# Fitting a nanobody to a PepSY domain-containing protein

How does a binder grip a surface where charged and greasy side chains lie side by side? Covering a hydrophobic patch is usually favorable, but burying a polar group costs it its water, and something must take that water's place. This is the problem posed by our target, a PepSY domain-containing protein, at a site made of helix, strand and loop.

Target sequence: MSAPDLTPDARRPTKPNTPPSTPAEDLGTVTQGRLQDLIRKQVVRSLGSPADLLAIHVRPLWDDRYRVNVVVGKEYTSSKIIQSYFLAADSDGNIIRSSPEVTRLY

Starting nanobody (VHH): QVQLVESGGGPVEAGGSLRLSCAASGRTFSISATAWFRQAPGKEREFLSVLLRSGFELSIADSVKGRFTMSRDPAKITVYLQMNGLKPEDTAVYYCAATSNSESLYFRLPGGYADWGQGTQVTVSS

Here is the predicted structure of the unmutated complex.
Amino acid sequence: MSAPDLTPDARRPTKPNTPPSTPAEDLGTVTQGRLQDLIRKQVVRSLGSPADLLAIHVRPLWDDRYRVNVVVGKEYTSSKIIQSYFLAADSDGNIIRSSPEVTRLY
Amino acid sequence: QVQLVESGGGPVEAGGSLRLSCAASGRTFSISATAWFRQAPGKEREFLSVLLRSGFELSIADSVKGRFTMSRDPAKITVYLQMNGLKPEDTAVYYCAATSNSESLYFRLPGGYADWGQGTQVTVSS
């Protein structure tokens, strides 16, 4: 005779520990930053550099997909996004696909 | 976390050239971009140029385009600013700055950089 039992102490073996960073995780962060810089470089090479270029934000989304915003302006409060891309890039930062297409405008 | 030291400033005649150096130490592998700014007396700090870790010059200010060039010596972890055709209006304190922020870099704004050098004076006489 066995009774189903939800153990009151749900031995949640899972205490969600965030272990300290490891060298591999630190290297992963540096590697991702390098890839974002390579993507910035390729976007500028393809688009050109507007005179008041303020920033090129590269936000990783998933896998090899990125959101890239080209920001212009003299100051943060007067800045605007003049181009926004959803793009795929390889590990060398080469743009495989983009929407919209990155074309030279500057 | 990163220490920056500028050098190579000094007096120079109009039309002359100078090469500024920015030596980095500390956690230099975390640097994603290095930039030069300058500040003349009574003026705001002005963006000049920014170099990505890869050695790519991402942007240069129109006021110095064609006259100033950034470069890097990978062997010494040193970033340079070559300044040619100097004018009296180039007189300023020149600063190098570095950031480890690779996602939201506002490279033309001083607030985008966490680490700064002490500056080197450039004085261009007419």

All structures and outcomes here come from computation, and none has been measured. Residues are numbered sequentially along each chain, without an antibody numbering scheme. Every swap is in one of the binder's recognition loops, CDR1 to CDR3, and each mutant is built on and compared with the running best. At first that is the starting nanobody, which the model cannot place reliably on the target.

## Y106E

What happens when an acid replaces an aromatic ring in CDR3? The predicted effect of Y106E is negative. Neither version has a dependable position on the target, so no contact can explain the drop. The tyrosine stays.

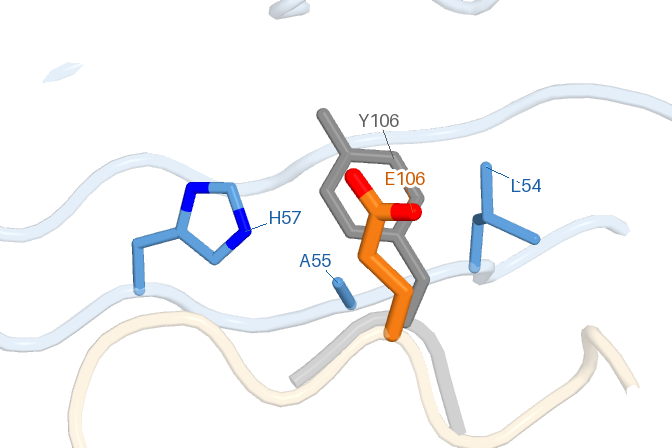
Y106E near target L54, A55 and H57, with the old binder laid onto the new pose, the old side chain gray, the new one orange and target residues blue. Here and below, any dashes link polar atoms that lie close in one sampled model; the description keeps to bonds found in a majority of the models.

## L109K

How does a positive charge fare in place of a CDR3 leucine? L109K underperforms in silico and is dropped. A greasy side chain becomes one that prefers water, but with the binding mode uncertain before and after, the cause remains open.

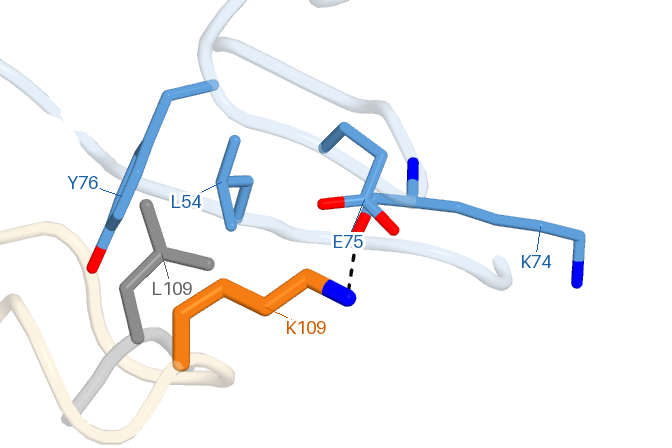
L109K with target L54, K74, E75 and Y76.

## S104W

What does a much larger side chain do in CDR3? With S104W, predicted binding is essentially unchanged. Despite its broad ring, tryptophan brings no settled pose, and the running best keeps its serine.

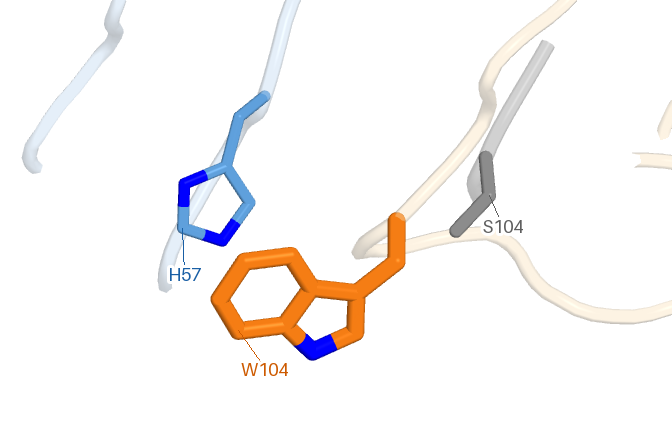
S104W with target H57.

## F107M

What if a rigid CDR3 ring becomes a flexible chain? F107M is predicted to be tolerated, without being an advance, and is not kept. Both side chains are hydrophobic, but neither design docks reliably, so the tie reveals little.

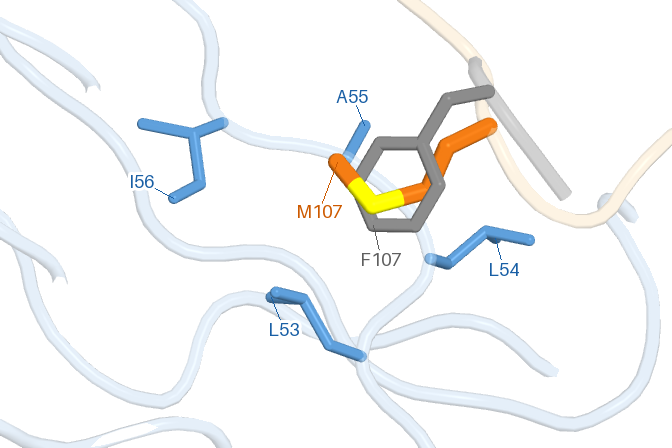
F107M with target L53, L54, A55 and I56.

## F29M

How does the same exchange play out in CDR1? The predicted effect of F29M is about neutral. The nanobody's placement is still in doubt, leaving no contacts to compare, and phenylalanine remains.

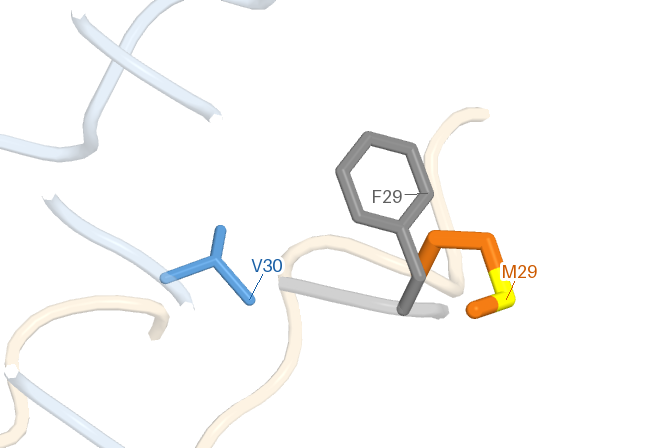
F29M with target V30.

## L52T

What comes of a small polar residue in CDR2? L52T performs about level with the running best in silico. Where the leucine had no trustworthy placement, the threonine rests against target D37 and hydrogen-bonds to it. A hydroxyl suits a carboxylate, yet the pairing brings no clear overall gain, and the swap is set aside.

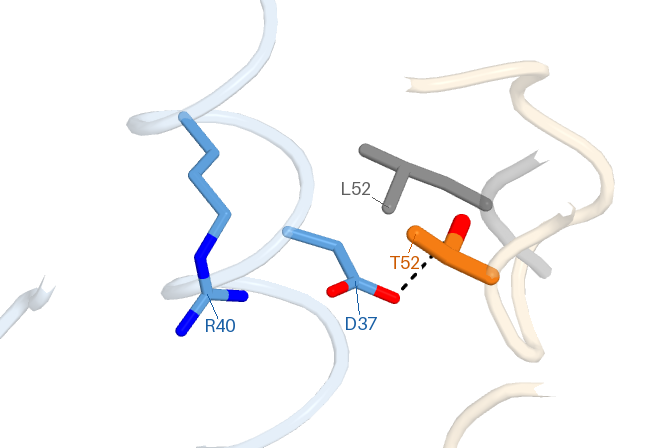
L52T with target D37 and R40.

## S104G

What follows from removing a CDR3 side chain altogether? S104G is predicted to be advantageous and becomes the running best. The nanobody now adopts a credible pose, though G104 itself only grazes target R40 and H57. Glycine allows backbone angles that serine and tryptophan disfavor, so it may help by letting the loop bend into place.

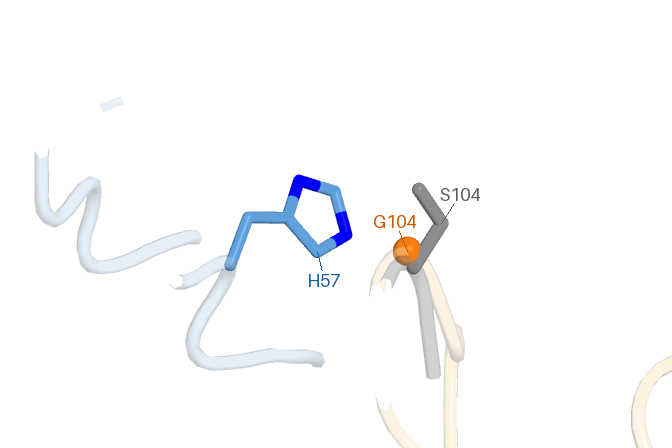
S104G with target H57.

## L58F

How does an aromatic ring compare with leucine in CDR2? L58F is expected to reduce affinity and is not adopted. Both side chains lean on target V44, but the pose shifts. Binder S54 gains contact with target D37, while binder R53 leaves target R34, binder F56 leaves target R45, and binder S102 loses its hydrogen bond to D37. The bulkier ring probably nudges its neighbors out of position.

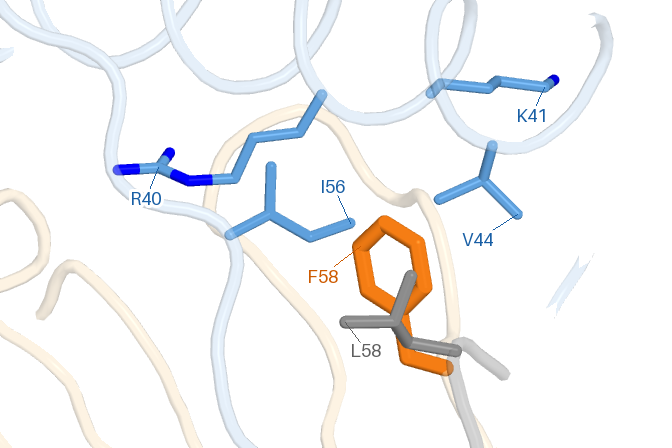
L58F with target R40, K41, V44 and I56.

## L109A

What if the CDR3 leucine is trimmed to a methyl group? L109A is predicted to be severely damaging. Leucine lies against target L54 and Y76, whereas with alanine the model can no longer place the nanobody with confidence. Hydrophobic bulk seems to matter here, which would also fit the earlier result with lysine. L109 stays.

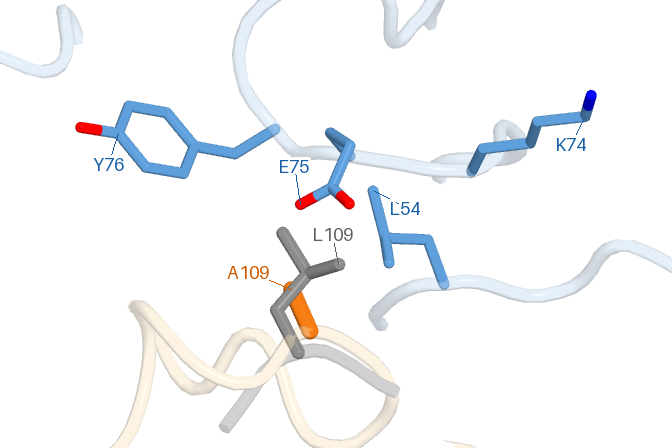
L109A with target L54, K74, E75 and Y76.

## F29W

What does a larger ring do in CDR1? F29W leaves predicted binding about where it was and is not carried forward. Phenylalanine touches target V30, while tryptophan meets target D26 instead, and binder R53 loses contact with target R34. Together with the methionine result, this suggests a position that accepts various large hydrophobic residues.

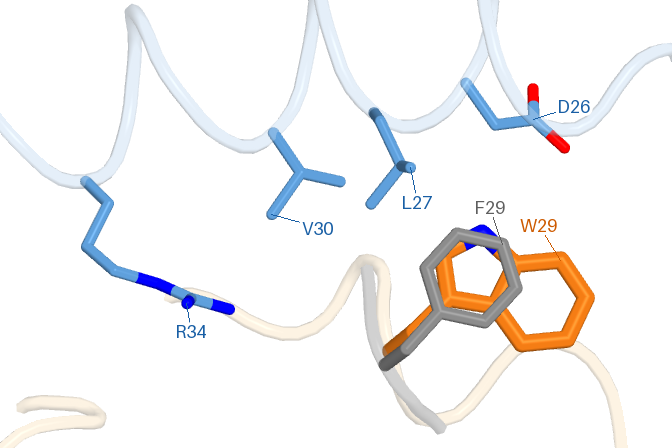
F29W with target D26, L27, V30 and R34.

## Y106K

How does lysine fare in place of the CDR3 tyrosine? Predicted binding is sharply reduced by Y106K, so the running best stands. The tyrosine spreads over target L54, A55, H57 and Y76, and with lysine the reliable pose is lost. A slender, positively charged chain is presumably a poor cover for this largely nonpolar patch.

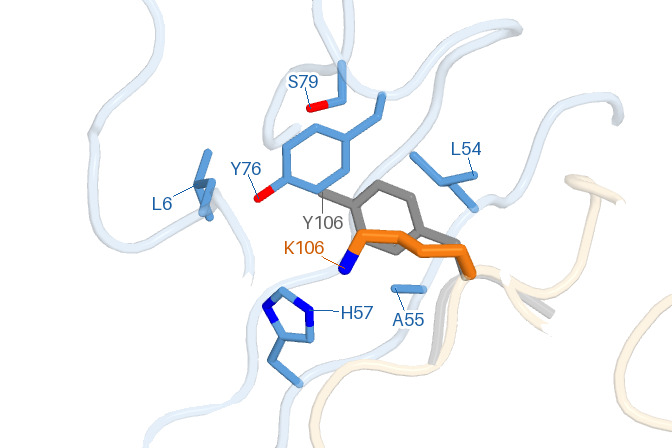
Y106K with target L6, L54, A55, H57, Y76 and S79.

## S102T

What difference does an added methyl group make in CDR3? S102T outperforms the running best by a wide margin in silico and takes its place. Serine hydrogen-bonds to target D37 and, through its backbone, to target R40. Threonine bonds to both with its side chain and also nestles against D37.

The pose shifts as well. Binder E103 forms a salt bridge with R40, binder L52 reaches target K41, and the backbone of binder L58 bonds to target S49, although binder Y106 leaves target H57. Threonine's branch may hold the hydroxyl in a useful orientation and steady the loop around it.

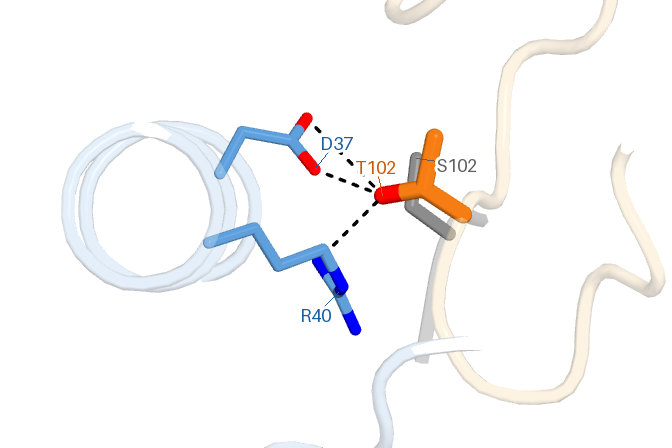
S102T with target D37 and R40.

## E103L

What happens when the neighboring CDR3 acid turns hydrophobic? The predicted effect of E103L is negative, and glutamate is retained. It makes the salt bridge to target R40 and a hydrogen bond to the backbone of target V58, while leucine only brushes Q36, R40 and V58. New contacts from binder F29 to target V30, and from binder L58 and the T102 backbone to R40, apparently cannot make up for the missing carboxylate.

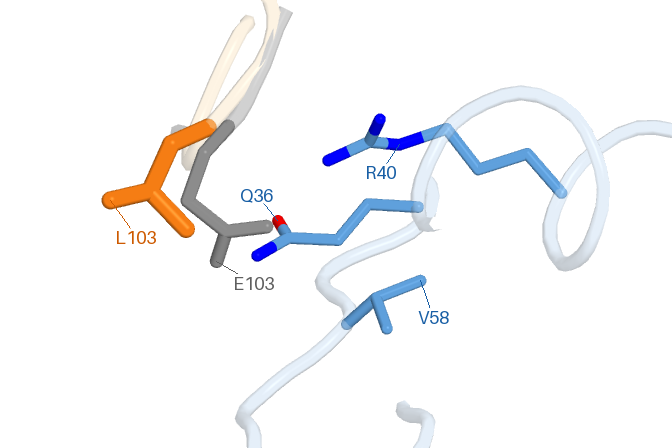
E103L with target Q36, R40 and V58, the old binder laid onto the new pose.

## Y106V

How does a compact hydrophobic residue compare with the CDR3 tyrosine? Y106V underperforms badly in silico and is discarded. Tyrosine covers target L54, A55 and Y76, but valine reaches only L54. The pose moves, and binder E103 loses its bond to the target V58 backbone, though hydrogen bonds appear from the binder T102 backbone to target R40 and from binder R108 to the target A51 backbone. Valine is probably too short for this spot.

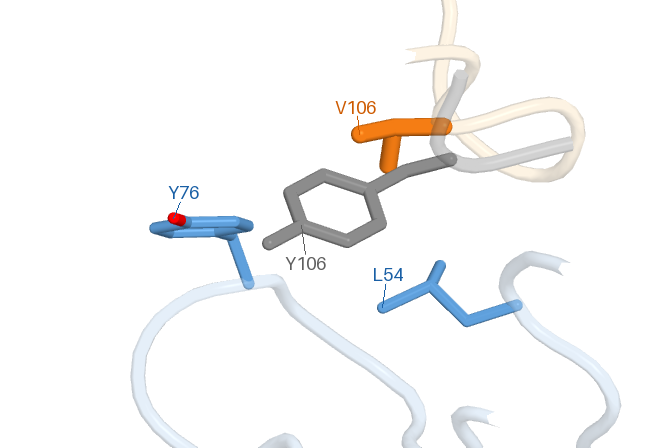
Y106V with target L54 and Y76, the old binder laid onto the new pose.

## L52I

What if a CDR2 leucine gives way to its isomer? L52I is expected to reduce affinity greatly, so leucine stays. It spans target D37 and K41, whereas isoleucine keeps only D37. The pose shifts, and binder E103 again loses its bond to the target V58 backbone. Branching closer to the main chain may cost the reach to K41. Threonine branches the same way, but it was tried before there was a settled pose to disturb.

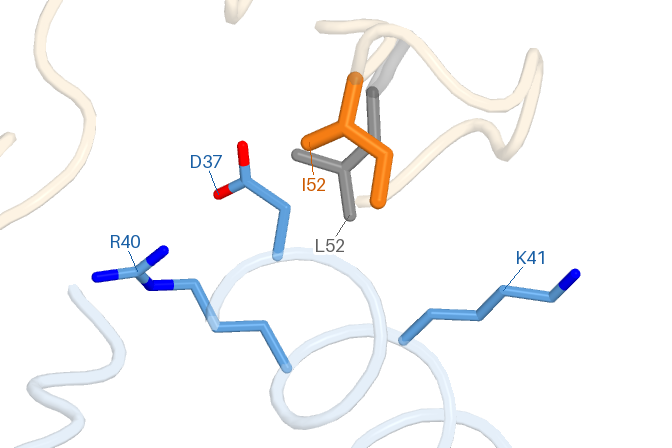
L52I with target D37, R40 and K41.

## Y106E

What does glutamate do at this CDR3 position with S102T/S104G in place? Predicted binding is improved, and the Y106E mutant becomes the running best. Glutamate gives up tyrosine's contact with target A55, but still lies along L54 and Y76 and adds a hydrogen bond to the Y76 backbone. Binder L58 gains target I56, binder R108 bonds to the target A51 backbone, and binder L109 moves from target L54 to E75.

Glutamate seems to combine the reach that valine lacks with a hydrogen-bond acceptor that lysine's side chain lacks. The same swap was unfavorable in the starting nanobody, so its benefit likely depends on a loop that is already positioned.

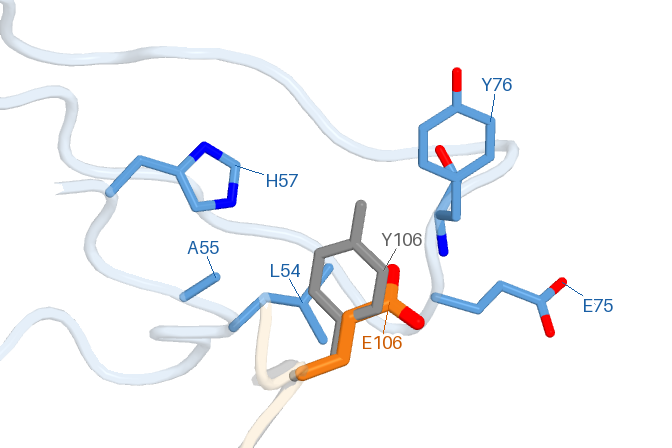
Y106E with target L54, A55, H57, E75 and Y76.

## F107Y

What comes of adding a hydroxyl to the CDR3 phenylalanine? The predicted effect of F107Y is strongly negative, and the swap is rejected. Phenylalanine sits against target L53, L54, A55 and I56, with a main-chain hydrogen bond to the L54 backbone. With tyrosine, no dependable pose remains. The hydroxyl may be too bulky or too polar for this nonpolar site, a problem that methionine would not have posed.

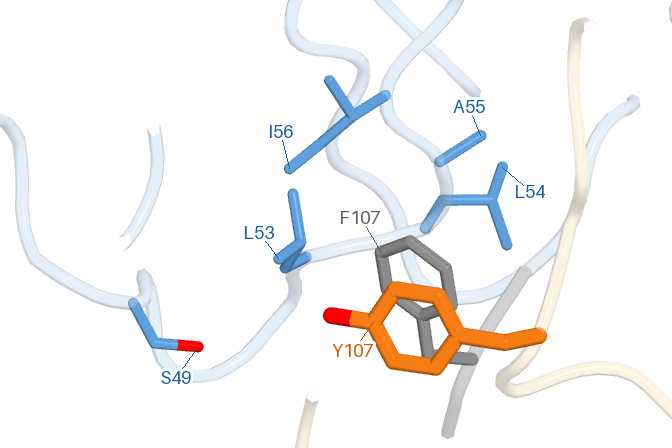
F107Y with target S49, L53, L54, A55 and I56.

## The resulting design

The best design overall carries S102T/S104G/Y106E. It far outperforms the starting nanobody in silico, and its interface is predicted with confidence.

Final sequence: QVQLVESGGGPVEAGGSLRLSCAASGRTFSISATAWFRQAPGKEREFLSVLLRSGFELSIADSVKGRFTMSRDPAKITVYLQMNGLKPEDTAVYYCAATSNTEGLEFRLPGGYADWGQGTQVTVSS

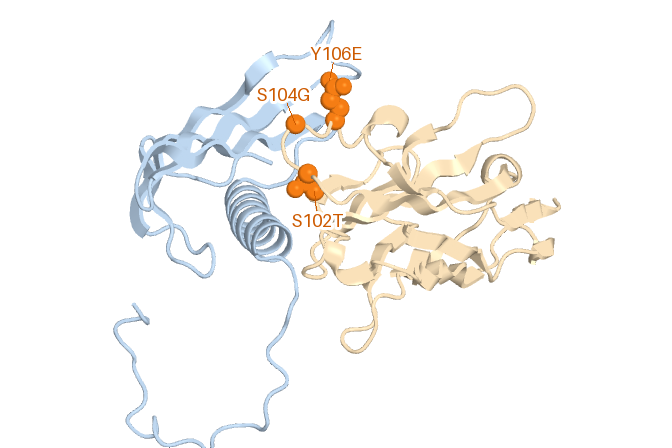
The whole final complex, with the target pale blue, the binder pale orange and the side chains that differ from the start as orange spheres.

## What does this target want from a binder?

Against the target's helix, the predictions favor polar partners in CDR3: threonine at binder position 102 for target D37 and R40, and glutamate at 103 for R40 and the V58 backbone. Glycine is preferred at 104, probably for its flexibility.

Along the target's strand and nearby loops, they favor phenylalanine at binder position 107 against target L53 to I56, and leucine at 109. Once the loop is seated, glutamate at 106 is favored for reaching target Y76. Binder R108, never varied, adds contacts from target A51 to L54.

In CDR2, the modelled interface prefers leucine at 52, across target D37 and K41, and at 58, against target V44 and I56. Binder F56, also never varied, covers target K41, V44 and R45. Position 29 in CDR1 appears more forgiving.

The predictions argue against losing the acid at 103, placing lysine or valine at 106, adding a ring hydroxyl at 107, and shrinking 109 or giving it a positive charge. They also disfavor isoleucine at 52 and phenylalanine at 58, where keeping the hydrophobic character does not make up for changing the shape.